# Shaping a nanobody against an SGNH/GDSL hydrolase

The starting design is a nanobody: QVQLAESGGGLVQPGGSLRLSCSASGGFGRFVLAGWYRQAPGKQRELVASILINDGGVTNYADSVKGRFTISRDNVEKRVYLEMNNLKPEDTAVYYCNAIDWSGGYWGQGTQVTVSS

Its target is an SGNH/GDSL hydrolase family protein: MIYTALGDSITFGENATSPAKAYPQLVVSSLNAANSRKVRGFVLARPGWSSHELLDAVLWQDSSMIHLSDVVSVWIGGVDLASTAISSLLTGKLQPDERLLSSYRANLNGILQQVRHLSRANLVCCTQYNPFPNSAAAGEWIGRLNRVTREVAVRHGAKVAPAHQWFEGRQAELIAGYKTGRLQDVLSGSLPIHPNNLGHRAIAEGLAPYIHPAPKPVKRHSVKRHSLKRHKR

A model of the two together, with the target as the first chain:
Amino acid sequence: MIYTALGDSITFGENATSPAKAYPQLVVSSLNAANSRKVRGFVLARPGWSSHELLDAVLWQDSSMIHLSDVVSVWIGGVDLASTAISSLLTGKLQPDERLLSSYRANLNGILQQVRHLSRANLVCCTQYNPFPNSAAAGEWIGRLNRVTREVAVRHGAKVAPAHQWFEGRQAELIAGYKTGRLQDVLSGSLPIHPNNLGHRAIAEGLAPYIHPAPKPVKRHSVKRHSLKRHKR
Amino acid sequence: QVQLAESGGGLVQPGGSLRLSCSASGGFGRFVLAGWYRQAPGKQRELVASILINDGGVTNYADSVKGRFTISRDNVEKRVYLEMNNLKPEDTAVYYCNAIDWSGGYWGQGTQVTVSS
């Protein structure tokens, strides 16, 4: 089984003490240790990627592992909110930017469309946890982001892994550099938003039940899609 | 390796002015937020001013310096500045440059500012 994780800094493994402690590798190791299936894992992610950069990567950079994937997980959108969140913090105005949510929706839709076009992989979309549980604004923005994620996932027949629930009430334990849980923590010169090693383990434990191959392909309508696959090398 | 370096500190009389400068190896383009912090003897480090690097240059100031200090950036010289006017003895501190990217926060070594007659 081939598992490919798409995302940003969290999927890349920021604030895990080694790549082996990041959630994609922990899922792979867990499934292999359970002797449930021989699993190989791949990661397409970079720190600082918004949904736009991930879409560009899936369309134009390195989609070769997506073609071979039996399951693909998508965890994106935190960066899409970050500029608005920091600007709101600096100005004292907590104004949602509807354009950022509309762009996130379009980009996530494009990502899932492309993965569906390239493969028969089982699709999993992860919700975002709230790294600032003591900030009502952060909770509102994360809630709106997660609503968009669920809506787009349903449209594409993707499952939703509820990562926000795995962190609820546990942010101080699971987030590297956690201070007060207020958005103002950024103004202390640090960025307390990434999972620590325990946070990556919590993600892997919650996500592993979703990481399985799709059922054997049933007949799909589209002879053109078959023809396009035959022209790949 | 990100390296931040401060300059422009020194001794100045009350009512005087100083301009602090911070350089980053490779420039500031990789950062989300930059700022100036200060620490007086026996006190906790406190935010002085911050600037959003890539989104319109939105700024924030501590109440104690608002109207006297100005944070700015220069994309050509790849620097962040703190212009300090009408300096007071209570502004005496070590001033630190900070910058944050998606991997974490980075600090300079600090520059001493002393406001004394």

All structures and binding effects here are predicted; none are measured. Numbering is sequential along each chain, and residues are the binder's unless marked as the target's.

L52, V58 and N60 rest against a target helix bearing I86 and L90. Y37, L47, N98, I100 and W107 line the target's L187–L191 stretch, where Y37 and N98 hydrogen-bond to backbone. W102 sits among target P47, G48, V79, A82, L191 and I193, while S103 hydrogen-bonds to target E14.

## CDR1, CDR2 and the target helix

Problem: What happens to binding with L to K at position 33, L to T at 52 and S to N at 103?

Solution: Predicted binding gets much weaker. Originally, both leucines lie by target I86, and S103 bonds to target E14. The variant has no reliable placement, perhaps because polar side chains suit the greasy helix poorly.

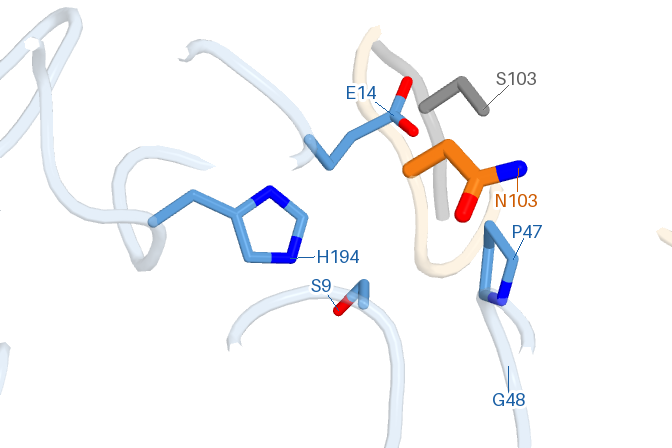
S to N at position 103 (old side chain gray, new orange), near target E14 and P47 (blue). Dashes in these pictures mark polar contacts in a single prediction; some don't hold up in repeat predictions, and the text doesn't count them.

Problem: What's the outcome of V to T at position 32, L to S at 33, S to G at 50 and L to S at 52?

Solution: A large predicted reduction. L52 had leaned on target I86, with the other three grazing that helix. No convincing complex emerges, plausibly because so much nonpolar surface disappears.

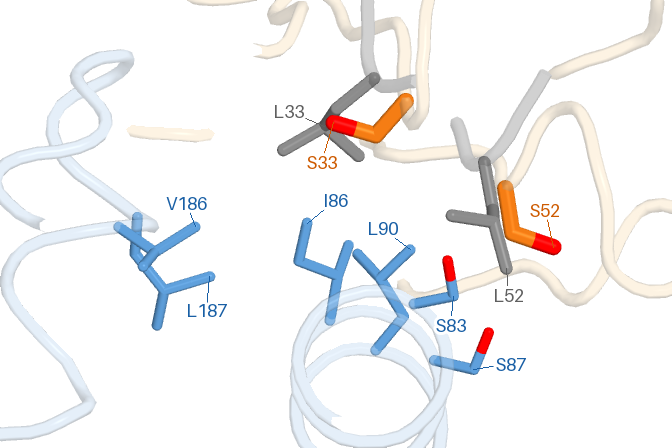
L to S at positions 52 and 33, near target I86 and L90.

## CDR3 along the target loops

Problem: Is L to Y at position 52, with N to T at 98 and I to N at 100, an upgrade?

Solution: No, a steep predicted downgrade. The swaps replace residues touching target I86 and G189–L191, including a backbone hydrogen-bond partner. Where the variant sits is uncertain, and no single swap can be blamed.

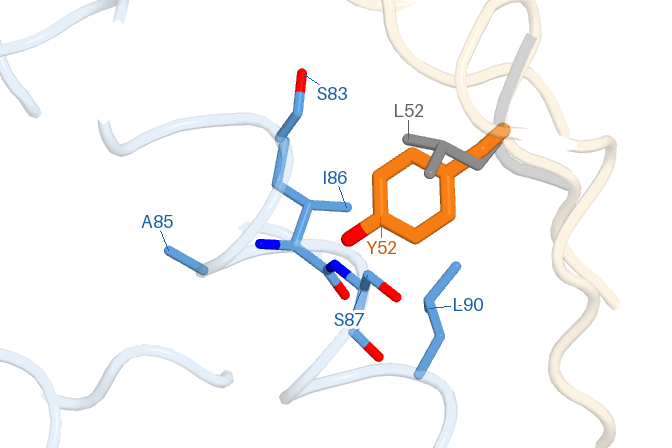
L to Y at position 52, overlaid on the earlier pose near target I86 and S87.

Problem: What happens with D to L at position 55, V to I at 58, N to S at 98 and I to F at 100?

Solution: Modelled binding weakens greatly, with no dependable pose. V58 had met target L90, and N98 and I100 target G189. Serine may be too short to keep asparagine's hydrogen bond.

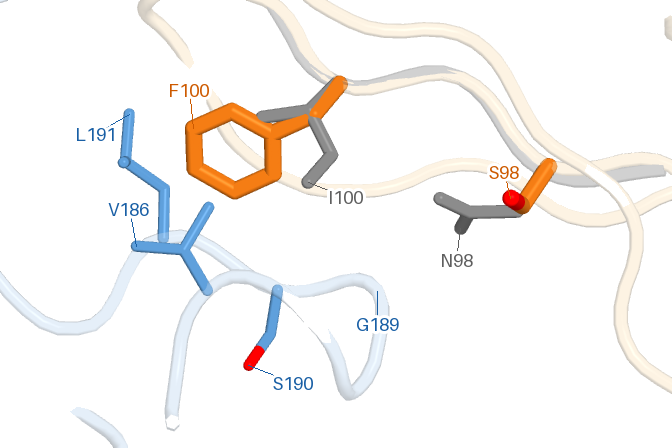
I to F at position 100 and N to S at 98, overlaid on the earlier pose near target G189.

Problem: What comes of T to I at position 59, N to S at 98, D to I at 101 and G to E at 105?

Solution: A sharp drop in predicted binding, and no settled placement. Of the replaced residues, only N98 makes substantial contact, so losing its bond to target G189 is again a suspect.

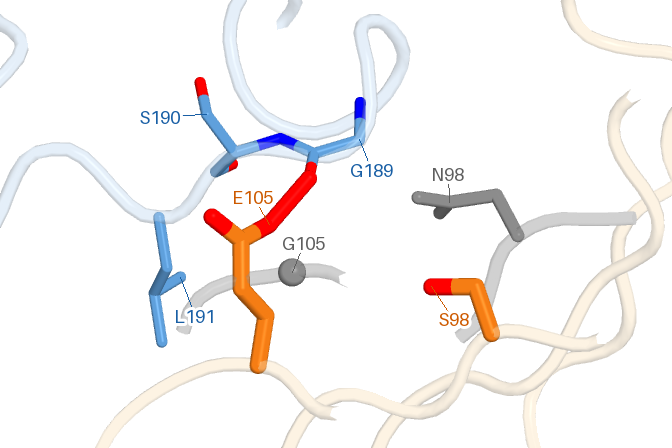
G to E at position 105 and N to S at 98, beside target G189–L191.

Problem: Is S to I at position 50, with D to E at 55 and N to L at 98, an upgrade?

Solution: No, a predicted downgrade. I50 gains packing against target L187, and E55 against target S83. L98 still touches target G189, but its side chain cannot hydrogen-bond. Y37 also loses its bond there, and L47 leaves target L187. The added packing apparently cannot repay these losses.

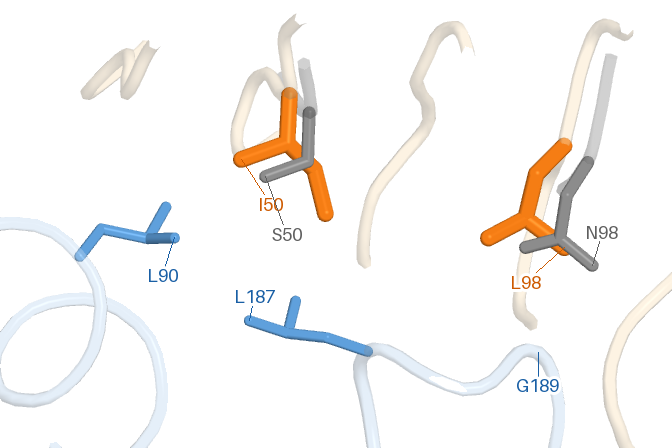
N to L at position 98 and S to I at 50, near target L187 and G189.

Problem: What happens with L to Y at position 33, L to F at 52 and D to S at 101?

Solution: Computed binding gets far weaker, and the variant cannot be placed reliably. Rigid rings may fit poorly where the leucines lay beside target I86; D101 had only brushed target L191.

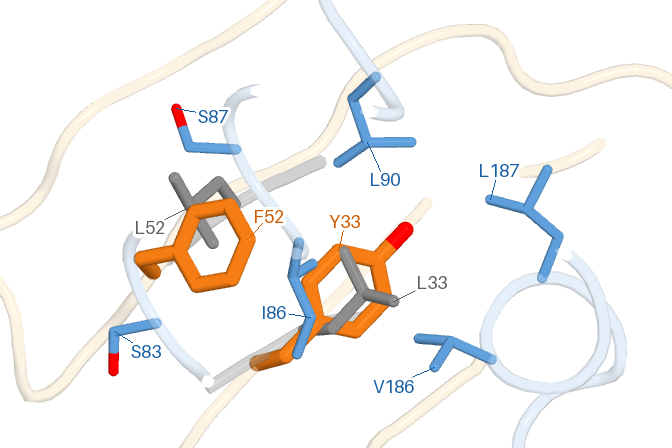
L to F at position 52 and L to Y at 33, near target I86 and L90.

Problem: What's the outcome of G to P at position 56, I to L at 100 and S to R at 103?

Solution: A predicted improvement, so this variant replaces the start as the current lead. Long, positive R103 turns serine's hydrogen bond with target E14 into a salt bridge and reaches target P47, a plausible source of the gain. L100 keeps target G189 and S190 but drops L191. P56 makes no lasting contact, while L33 settles against target L90.

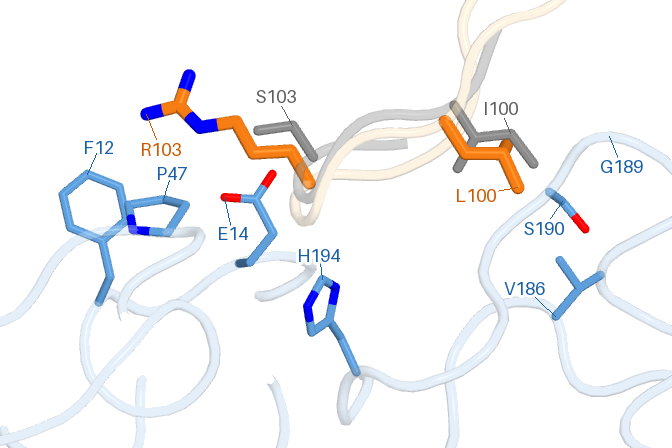
I to L at position 100 and S to R at 103, near target E14, P47 and G189.

## The helix face and the CDR3 tip

Problem: Is L to F at position 33, with S to G at 50, L to I at 52 and T to K at 59, an upgrade?

Solution: No, a major predicted downgrade. F33 and I52 still meet the target helix, though G50 loses serine's faint contacts and W102 leaves target L191. These modest changes hardly explain the drop.

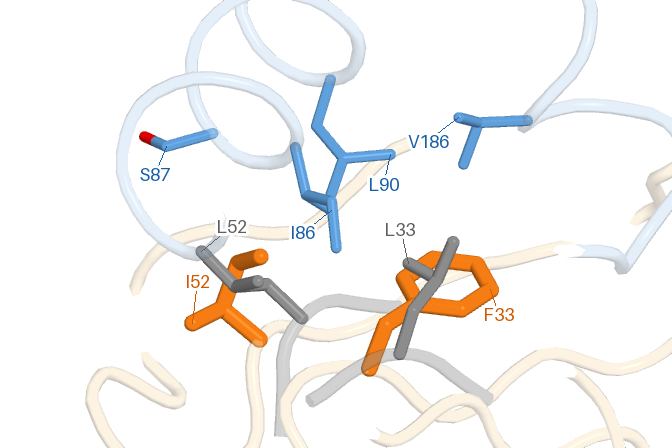
L to I at position 52 and L to F at 33, near target I86 and L90.

Problem: What happens with V to Y at position 32, L to I at 33 and T to V at 59?

Solution: Expected binding gets much weaker. The new residues touch target I86 and L90 just as the old ones do, so the contacts offer no explanation.

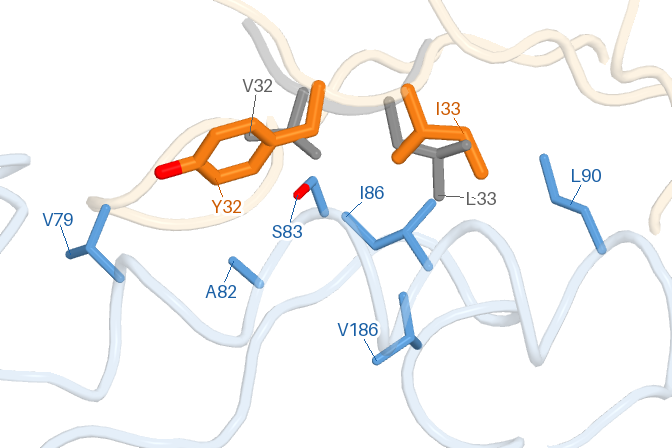
L to I at position 33 and V to Y at 32, near target I86 and L90.

Problem: What comes of W to E at position 102, G to Y at 104 and G to N at 105?

Solution: A large predicted reduction, with no trustworthy pose. The lead's W102 nestles among target G48, V79, A82 and L191, where burying a charged glutamate is probably costly. Replacing two glycines may also strain CDR3.

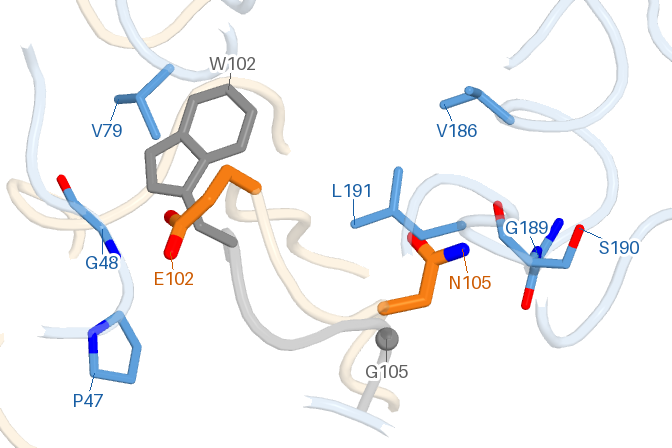
W to E at position 102 and G to N at 105, near target V79 and L191.

Problem: Is L to P at position 52, with V to I at 58 and L to N at 100, an upgrade?

Solution: No, a severe predicted downgrade. N100 gains a backbone hydrogen bond to target S190, I58 adds target T91, and P52 trades target S87 for L90. However, L33 loses target I86 and L90, suggesting that proline disturbs the fit against the helix.

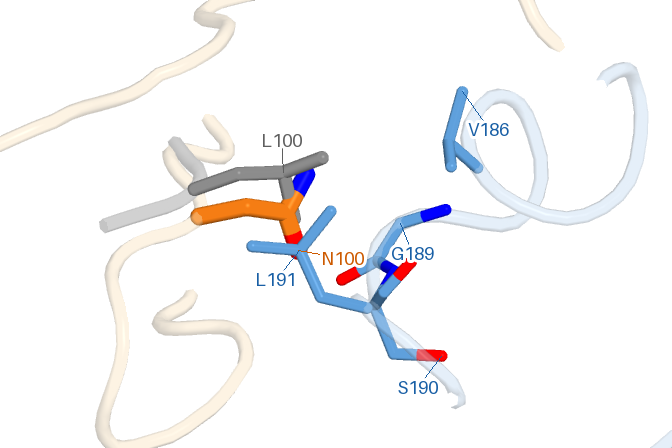
L to N at position 100, beside target G189–L191.

Problem: What happens with V to L at position 32, W to F at 102 and G to A at 105?

Solution: Predicted binding improves, making this the current lead. The longer L32 keeps target I86 and adds S83. F102 trades target L191 for I193 while retaining a backbone hydrogen bond to target H194, so a smaller ring seems sufficient. A105 only skims the target, V58 gains target S87, and L33 releases target L90.

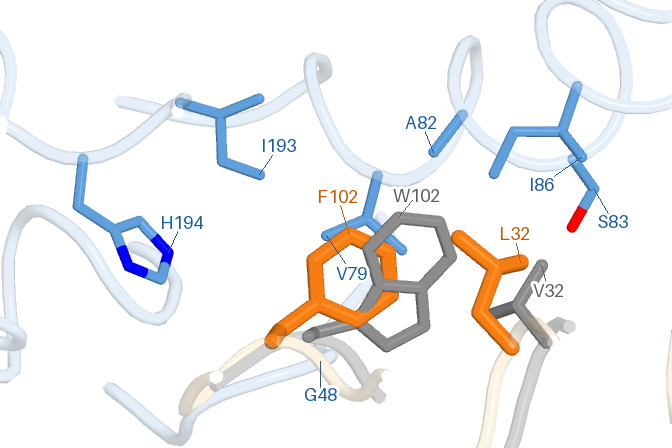
W to F at position 102 and V to L at 32, near target V79, I86 and I193.

## The rim and CDR3

Problem: What's the outcome of R to K at position 30, N to D at 54, G to S at 57 and D to S at 101?

Solution: A predicted improvement, and all four swaps join the current lead. D54 now grazes target S83, S101 stays lightly against target L191, and K30 and S57 make no stable contact. R103 packs less on target E14 but keeps its salt bridge. The contacts leave the gain unexplained.

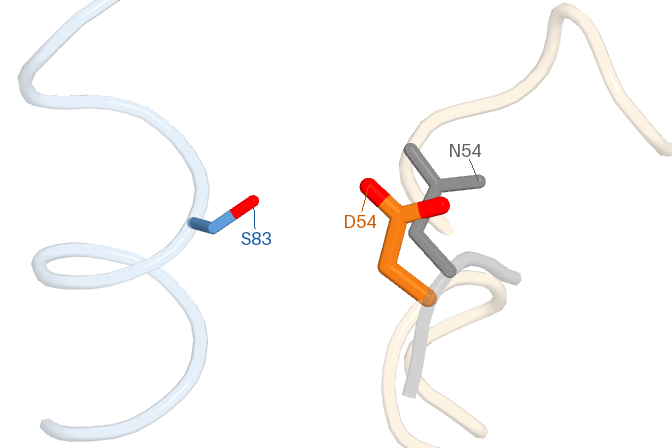
N to D at position 54, beside target S83.

Problem: Is F to M at position 31, with L to F at 32, F to W at 102 and R to S at 103, an upgrade?

Solution: No, a predicted downgrade. W102 adds target P47 and H194, and F32 trades target A82 for L191. Yet S103 gives up the salt bridge to target E14 and L52 leaves target I86, losses that may outweigh the larger rings' contacts.

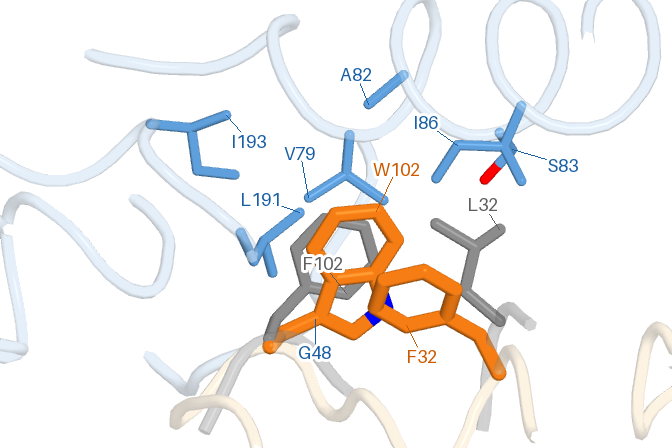
F to W at position 102 and L to F at 32, near target V79, I86 and L191.

Problem: What happens with D to T at position 54, L to G at 100, S to W at 101 and R to G at 103?

Solution: Modelled binding gets far weaker. Lacking side chains, the glycines surrender the packing on target G189 and S190 and the salt bridge to target E14. W101 reaches target P47, apparently too little compensation.

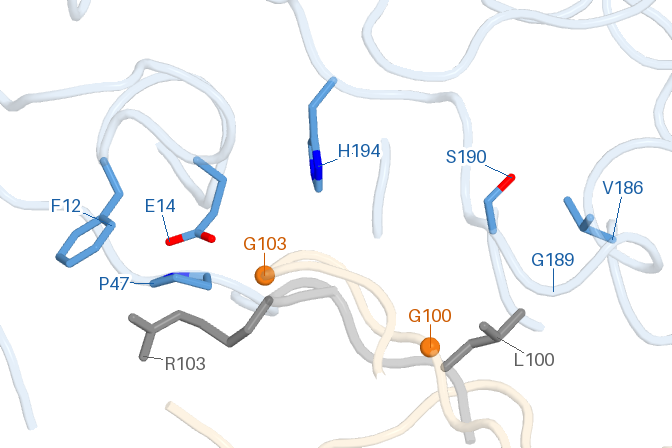
R to G at position 103 and L to G at 100, near target E14 and G189.

## The whole interface

The best design, predicted to bind far better than the start, carries K30, L32, D54, P56, S57, L100, S101, F102, R103 and A105: QVQLAESGGGLVQPGGSLRLSCSASGGFGKFLLAGWYRQAPGKQRELVASILIDDPSVTNYADSVKGRFTISRDNVEKRVYLEMNNLKPEDTAVYYCNALSFRGAYWGQGTQVTVSS

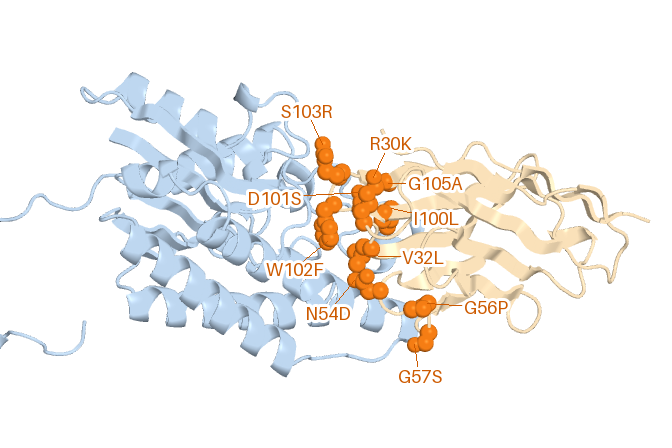
The final complex, with the target pale blue, the binder pale orange and changed side chains as orange spheres.

The predictions favor an aromatic ring at 102 against target V79 and A82, and arginine at 103 to pair with target E14. Along the target's L187–S190 stretch, they favor Y37 and N98 for hydrogen bonds to backbone, surrounded by nonpolar L47, L100 and W107. On the helix, they favor leucines at 32, 33 and 52 against target I86, with V58 and N60 covering target L90.

Because the swaps come in groups, each preference is an inference. With that caution, the predictions argue against replacing L33, L52 or N98, placing a ring at 32 or a charge at 102, and cutting back the side chains at 100 and 103.